Mutating a minibinder against a DUF3124 domain-containing protein

The binder covered the face and edge of a β-sheet, with nearby loops, on a DUF3124 domain-containing protein from a Bacteroidota bacterium. Every structure and binding effect described here was computed, not measured.

Target sequence: MKNKTLMLAWFILAFFLLSCNPEKEETKELPQHIQTITTTGALDISVGQMVYVPAYSQIHSVYSGDKDQMINFAVTLSIRNTDLQHPIIIKSVSYYDNDGTLLKEYVEKPIQLSKMASISFNIQQSDESGGVGANFIVKWGAEEEVYEPYIEAIMLGAHGTHGFAWRSPSYVIKEITK

Starting binder, 75 residues: QPELLFNFDNSLLKDVKKDGSPIEKDFSSNGNPFSATAYYKDDKIYLYIFDKKRGYLFQFIFDEDGNLLDLSVSR

In silico complex, binder last:
């Protein structure tokens, strides 16, 4: 119905304005809504996880007359603290290429992610370094029991007259408890 | 196992008018409902694709000639 589509478009515009603000194009600075934790001597981390997230920086194009053509994806890794009361600590976000080579560590000092807050890490579409089988490893913890964070990667691309997106879920590979 | 969220034919972008009037289109992809909104602003074409079931919002930004300038997703 036209009214639902118009209301959705209006809602999308408002929602997008709220979403775009945190990741403004800064020259190598962290977004202001994220707090970096300085080491206080000891963090009493009682729970956490090591989480694996597959990612696709590229795929082979089946539409090419040249079978070596690649389609590049922009990759967004999203981490959401779904807890209503307590922060989580993002200890590391590590990006590996399809050969298992560490390409980048996104987190140099632990990041406190407030209740209901989210952070994303982006691989630009032009960045081909990850290849067809890239991966993220996310390590997070908390000082107390929290709802499990929501973690996923989104691959977004365009080829010819088509746009498309793929989602990678996350897989917990290690639980941490005191 | 990655899953396809959508595949969308962007050919509707040729119908976008420079007066800023939006074009709106509902579509289905891989069994899920989506809406698309495209409009012209400041020498660029903005395309928003909203996943009605799962809540993803995708943005594509094109120049006037249809070249992709940027893309992003939020949820």
């Amino acid at each position: 119905m036209k009214n639902k589509t118009l209301m959705l478009a209006w809602f999308i515009l408002a929602f997008f304005l709220l979403s775009c603000n945190p990741e403004k194009e800064e020259t190598k600075e962290l977004p202001q809504h994220i707090q970096t934790i300085t080491t206080t001597g000891a963090l009493d981390i009682s729970v956490g996880q090591m989480v694996y997230v597959p990612a696709y920086s590229q795929i082979h194009s089946v539409y090419s007359g040249d079978k070596d053509q690649m389609i590049n994806f922009a990759v967004t890794l999203s981490i959401r603290n779904t807890d209503l009361q307590h922060p989580i600590i993002i200890k590391s976000v590590s990006y590996y290429d399809n050969d298992g080579t560490l390409l980048k560590e996104y987190v140099e000092k632990p990041i406190q992610l407030s209740k209901m807050a989210s952070i994303s890490f982006n691989i630009q579409q032009s960045d081909e370094s990850g290849g067809v089988g890239a991966n993220f490893i996310v390590k997070w913890g908390a000082e107390e029991e929290v709802y499990e964070p929501y973690i996923e990667a989104i691959m977004l691309g365009a080829h010819g007259t088509h746009g498309f997106a793929w989602r990678s879920p996350s897989y917990v590979i290690k639980e941490i408890t005191k | 196992q990655p899953e396809l969220l959508f595949n969308f034919d962007n050919s509707l972008l040729k119908d976008v008018k420079k007066d800023g009037s939006p074009i709106e289109k509902d579509f289905s992809s891989n069994g899920n409902p989506f809406s698309a909104t495209a409009y012209y602003k400041d020498d660029k074409i903005y395309l928003y694709i909203f996943d009605k079931k799962r809540g993803y919002l995708f943005q594509f930004i094109f120049d006037e000639d249809g070249n992709l300038l940027d893309l992003s997703v939020s949820r």

The binder's first strand paired with the target's edge at G163, A165 and R167, while its fifth and sixth strands lay over target I154 and L156. Each mutant was compared with the template, the best binder so far.

The L57F+L71F mutant was predicted to bind less tightly than the starting design. Binder position 57 lost its contact with target F16. On the sixth strand, F71 still met target A74 and L156 but not G157. The rings may have fitted less well than the leucines, though neither was tested alone.

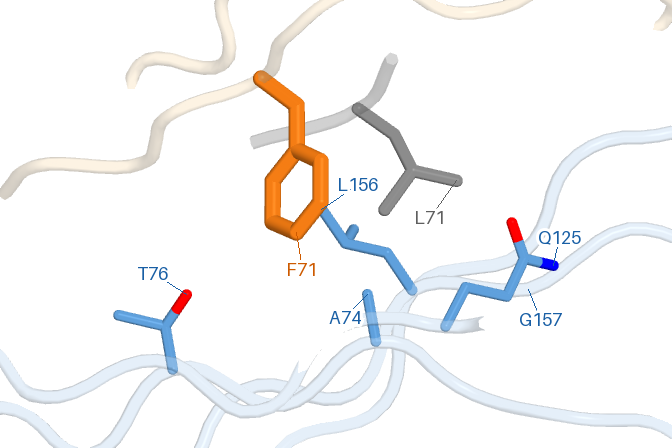
L71F near target A74, L156 and G157, with the old side chain gray, the new one orange and target residues blue. The close-ups each come from a single predicted structure, whose polar contacts are dashed; a bond that most other predictions lack is treated as absent in the text.

Versus the template, E24D+F58I was probably a far weaker binder. It could not be placed reliably on the target. Binder E24 had only grazed the target, whereas F58 on the fifth strand had rested against target L156 and A165. Losing that central ring was the likelier cause, but the pair could not establish it.

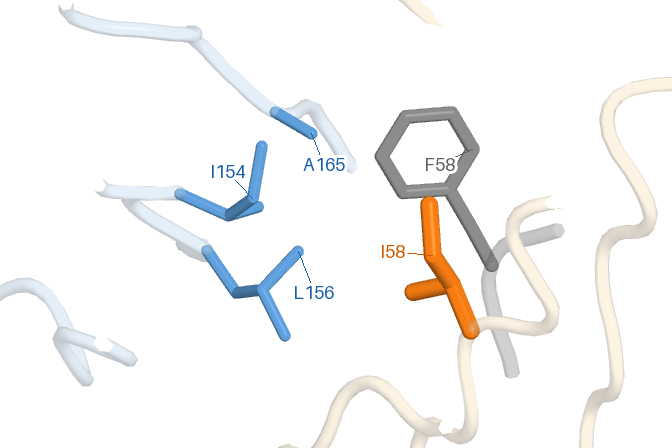
F58I with target I154, L156 and A165.

With V73I in place, predicted binding was stronger. On the binder's sixth strand, valine had touched target T76 and I154, and isoleucine also reached V75 and L156. Its extra carbon plausibly filled out this largely nonpolar patch while keeping a branched shape suited to a strand. Binder Y56 gained a hydrogen bond to target S78, although binder R75 lost its salt bridge to target E152. This mutant became the template.

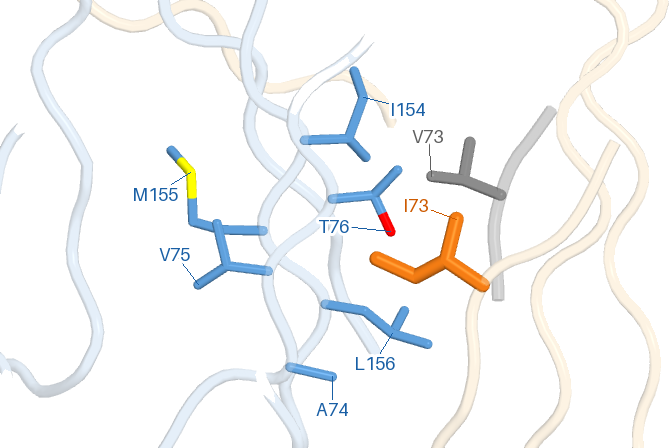
V73I with target V75, T76, I154, L156 and their neighbors.

Predicted affinity following D9S+F60W was much lower. Binder D9, on the first strand, had leaned against target H162, which serine only brushed. W60 met the same target residues as F60, L156 and G163. A weakened strand edge or an oversized ring could each have been responsible.

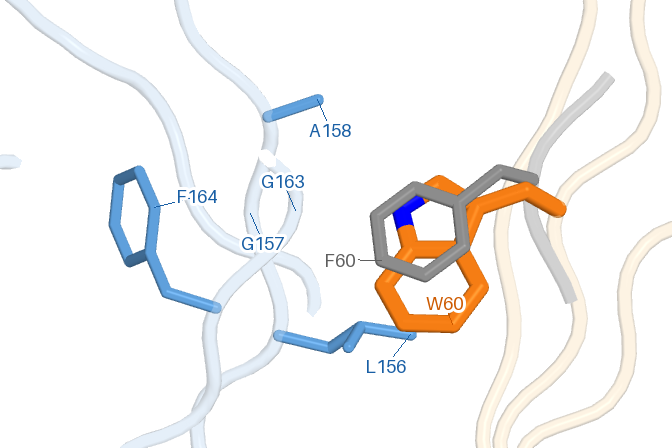
F60W with target L156, A158, G163 and their neighbors.

L68F+R75Q improved modelled binding. In a binder loop, L68 had scarcely reached target A158, while F68 settled against it. At the binder's C-terminus, R75 had hydrogen-bonded to target S118 but sat close to the like charge of target R80. Neutral Q75 bonded to target S78 instead. Better nonpolar contact and relief of repulsion were both plausible, and the two mutations entered the template together.

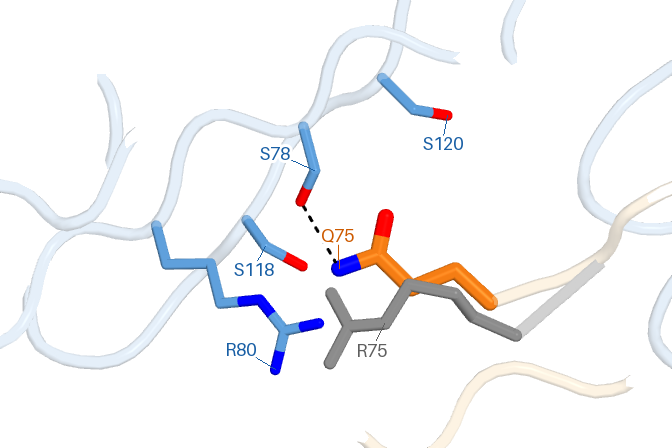
R75Q with target S78, R80, S118 and S120, the old binder overlaid on the new pose.

The predicted interaction was undermined by I23K. Neither residue at this second-strand position made a lasting contact with the target. Elsewhere, binder L5 regained contact with target I154 and binder F8 lost its packing against target G163. These changes did not clearly explain the loss, which may have arisen within the binder's fold.

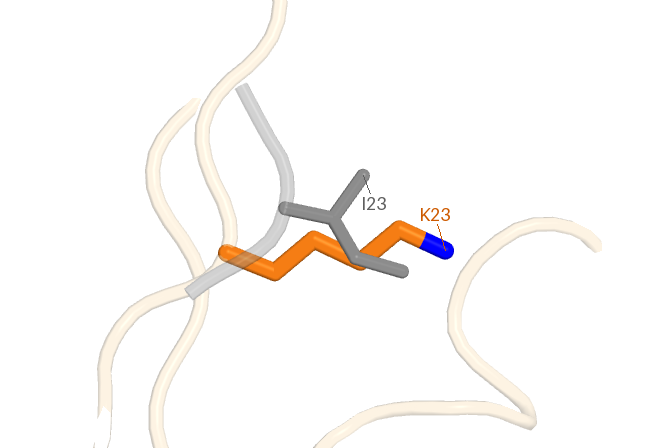
I23K, with no target residue close enough to be drawn.

The F8Q mutant was expected to bind far less tightly than the template. Binder F8 had both rested against target G163 and paired with its backbone, whereas Q8 merely skimmed target H162. The pose shifted, and binder N7 lost its hydrogen bond to H162. In this template, the ring seemed to help hold the end of the paired strand in place.

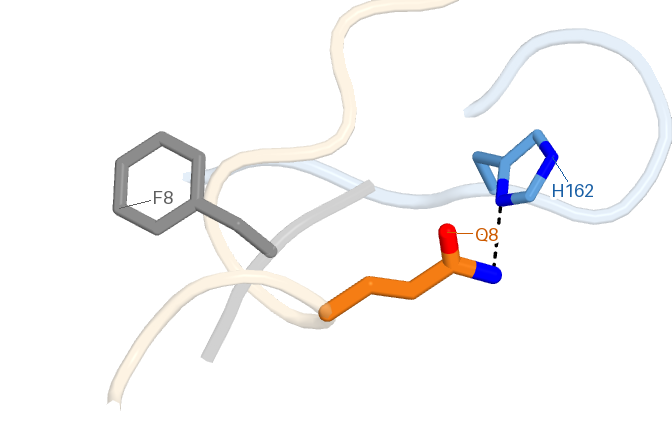
F8Q with target H162, the old binder overlaid on the new pose.

Against the template, L57V+I73K was probably a much weaker binder. Binder V57 lost the leucine's contact with target F16. Binder I73 had spanned target A74, T76, I154 and L156, but K73 kept only I154. A charge on this nonpolar patch was a likely cost, though it was not separated from L57V.

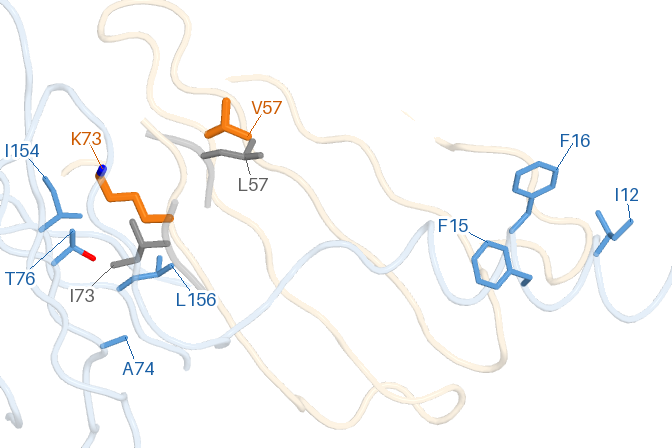
I73K and L57V with target F16, T76, I154, L156 and their neighbors.

With F8Q+N10F in place, binding was predicted to be stronger. In the loop after the binder's first strand, N10 had contacted only target T161. F10 kept the backbone hydrogen bond to T161 and also lay against target A158, H162 and G163. Binder Q8 now held its backbone pairing with G163. Since F8Q alone had been so costly, N10F accounted for the recovery, perhaps by supplying a new aromatic anchor. Both mutations were carried forward, although N10F alone was never tested.

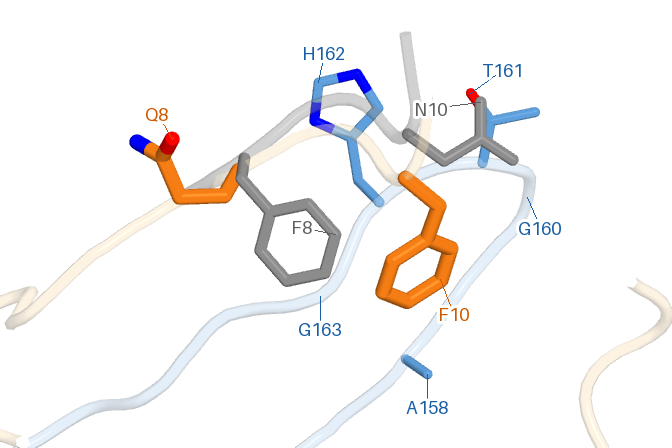
N10F and F8Q with target A158, G160, T161, H162 and G163.

Computed affinity following Q1N was essentially unchanged. The binder's first residue made a backbone hydrogen bond to target Y171 either way, so side-chain length seemed to matter little. The template kept Q1.

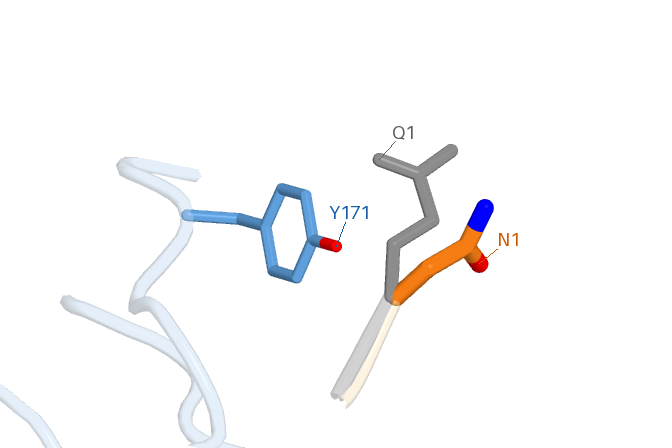
Q1N with target Y171, the old binder overlaid on the new pose.

T37S did essentially nothing to predicted binding. On the binder's third strand, threonine had no persistent target contact and serine only grazed target L8, apparently too lightly to matter. The mutation was not kept.

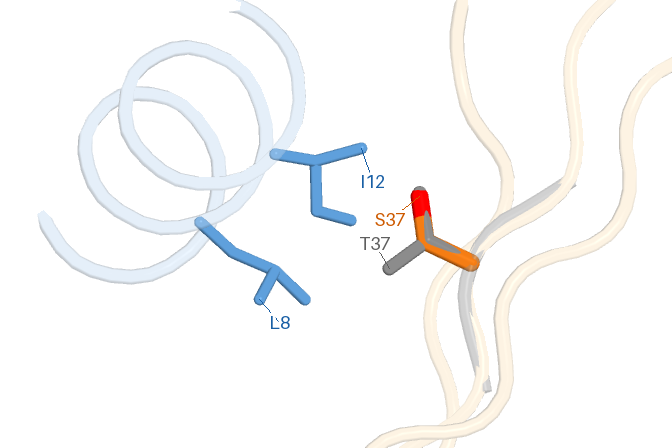
T37S with target L8 and I12, the old binder overlaid on the new pose.

The modelled interaction was undisturbed by S29V+I45S. These positions, on the binder's second and fourth strands, lay off the interface before and after. Binder F10 lost contact with target A158 at no evident cost, and the template stayed as it was.

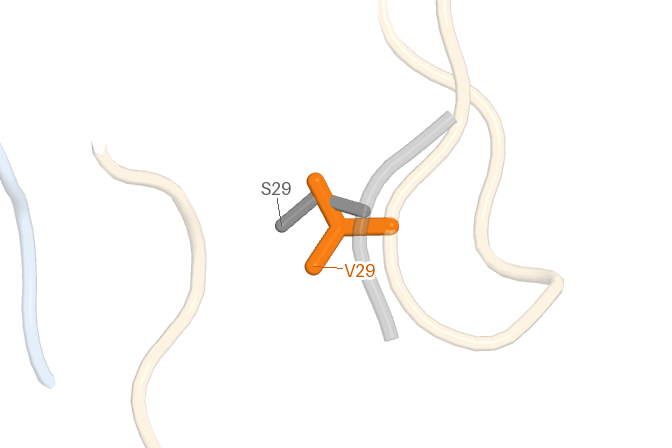
S29V, with no target residue close enough to be drawn.

The L71F+Q75R mutant was predicted to bind far less tightly. Binder F71 met the same target residues as the leucine: A74, Q125, L156 and G157. Binder R75 traded the glutamine's hydrogen bond to target S78 for a salt bridge to target E152. The pose shifted, and binder E3 lost its salt bridge to target R167. Either the added bulk or the restored charge could have displaced the binder.

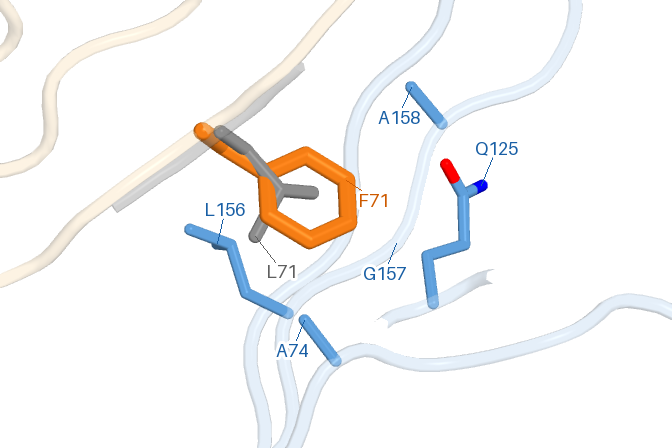
L71F with target A74, Q125, L156, G157 and A158, the old binder overlaid on the new pose.

Versus the template, F10Y+Y56K was probably a far weaker binder. No dependable placement emerged. Binder Y56, on the fifth strand, had hydrogen-bonded to target S78, R80 and E152 while its ring lay on I154. Lysine could hardly have filled both roles and would have brought positive charge toward R80. The hydroxyl added to binder F10, which had lain between target A158 and G163, may also have interfered.

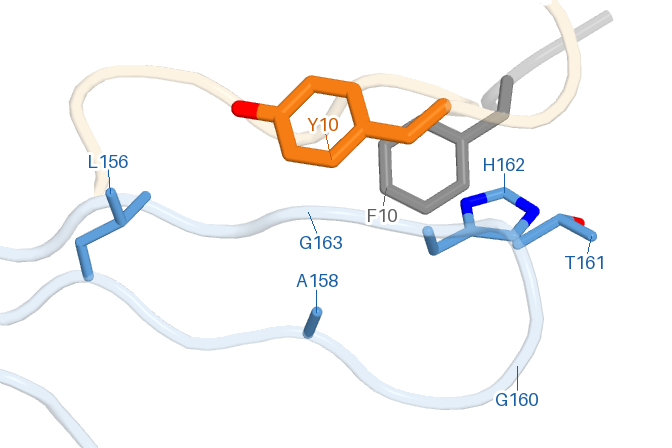
F10Y with target A158, T161, H162, G163 and their neighbors.

With F10W+L71F in place, expected binding was much weaker. Binder W10 kept its contacts with target T161, H162 and G163 but lost A158. F71 again matched the leucine's contacts, while binder R54 let go of target R80 and R167. The larger rings may have kept the two surfaces from closing, though the contacts did not show which was responsible.

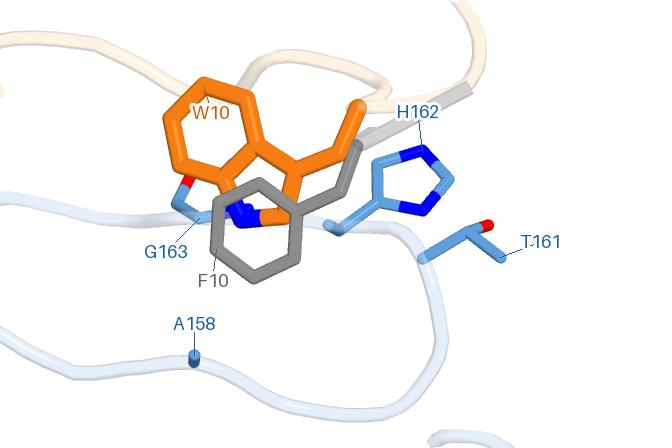
F10W with target A158, T161, H162 and G163, the old binder overlaid on the new pose.

Predicted affinity following P33K was about the same. Neither proline nor lysine at this third-strand position engaged the target consistently. Binder D9 gained a hydrogen bond to target T161 and binder F10 lost contact with target A158, with no clear net effect. The template was retained.

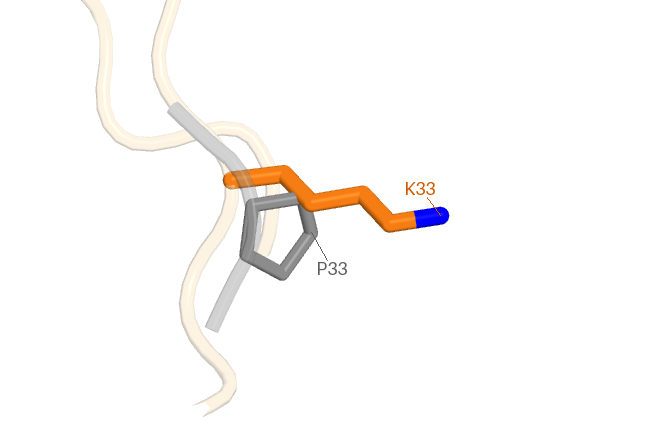
P33K, with no target residue close enough to be drawn.

The best design overall carried F8Q+N10F+L68F+V73I+R75Q. It was predicted to bind far better than the starting design, and its interface was modelled with confidence.

Final binder: QPELLFNQDFSLLKDVKKDGSPIEKDFSSNGNPFSATAYYKDDKIYLYIFDKKRGYLFQFIFDEDGNFLDLSISQ

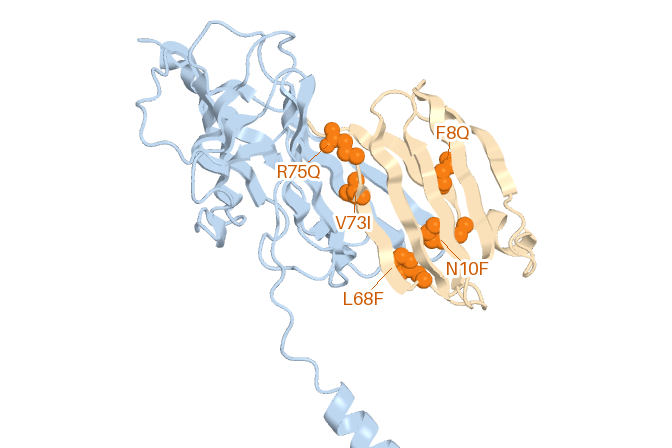
The final complex, with the target pale blue, the binder pale orange and the side chains that differ from the start as orange spheres.

The predictions favored a binder whose residues 3 to 10 paired, backbone to backbone, along the target's edge from R167 to T161. The end of that strand appeared to need an aromatic anchor near target G163, and F10 beside Q8 was the best arrangement tried. Over target I154, L156 and A158, the favored surface was nonpolar, made of binder F58, F60, F68, L71 and I73. The clearest single gain came from isoleucine at 73. At the polar rim formed by target S78, R80 and E152, the best design used neutral hydrogen-bonding side chains, binder Y56 and Q75.

The predictions argued against removing the ring at binder position 8 without supplying one at 10, and against lysine at 23. Other warnings came only from paired mutations and were less certain: tryptophan at 10 or 60, tyrosine at 10, isoleucine at 58, serine at 9, replacing L57, and positive charge at 56, 73 or 75. Phenylalanine at 71 fared worse in every pairing tried. Binder positions 1, 29, 33, 37 and 45 tolerated the changes made there but offered no predicted gain.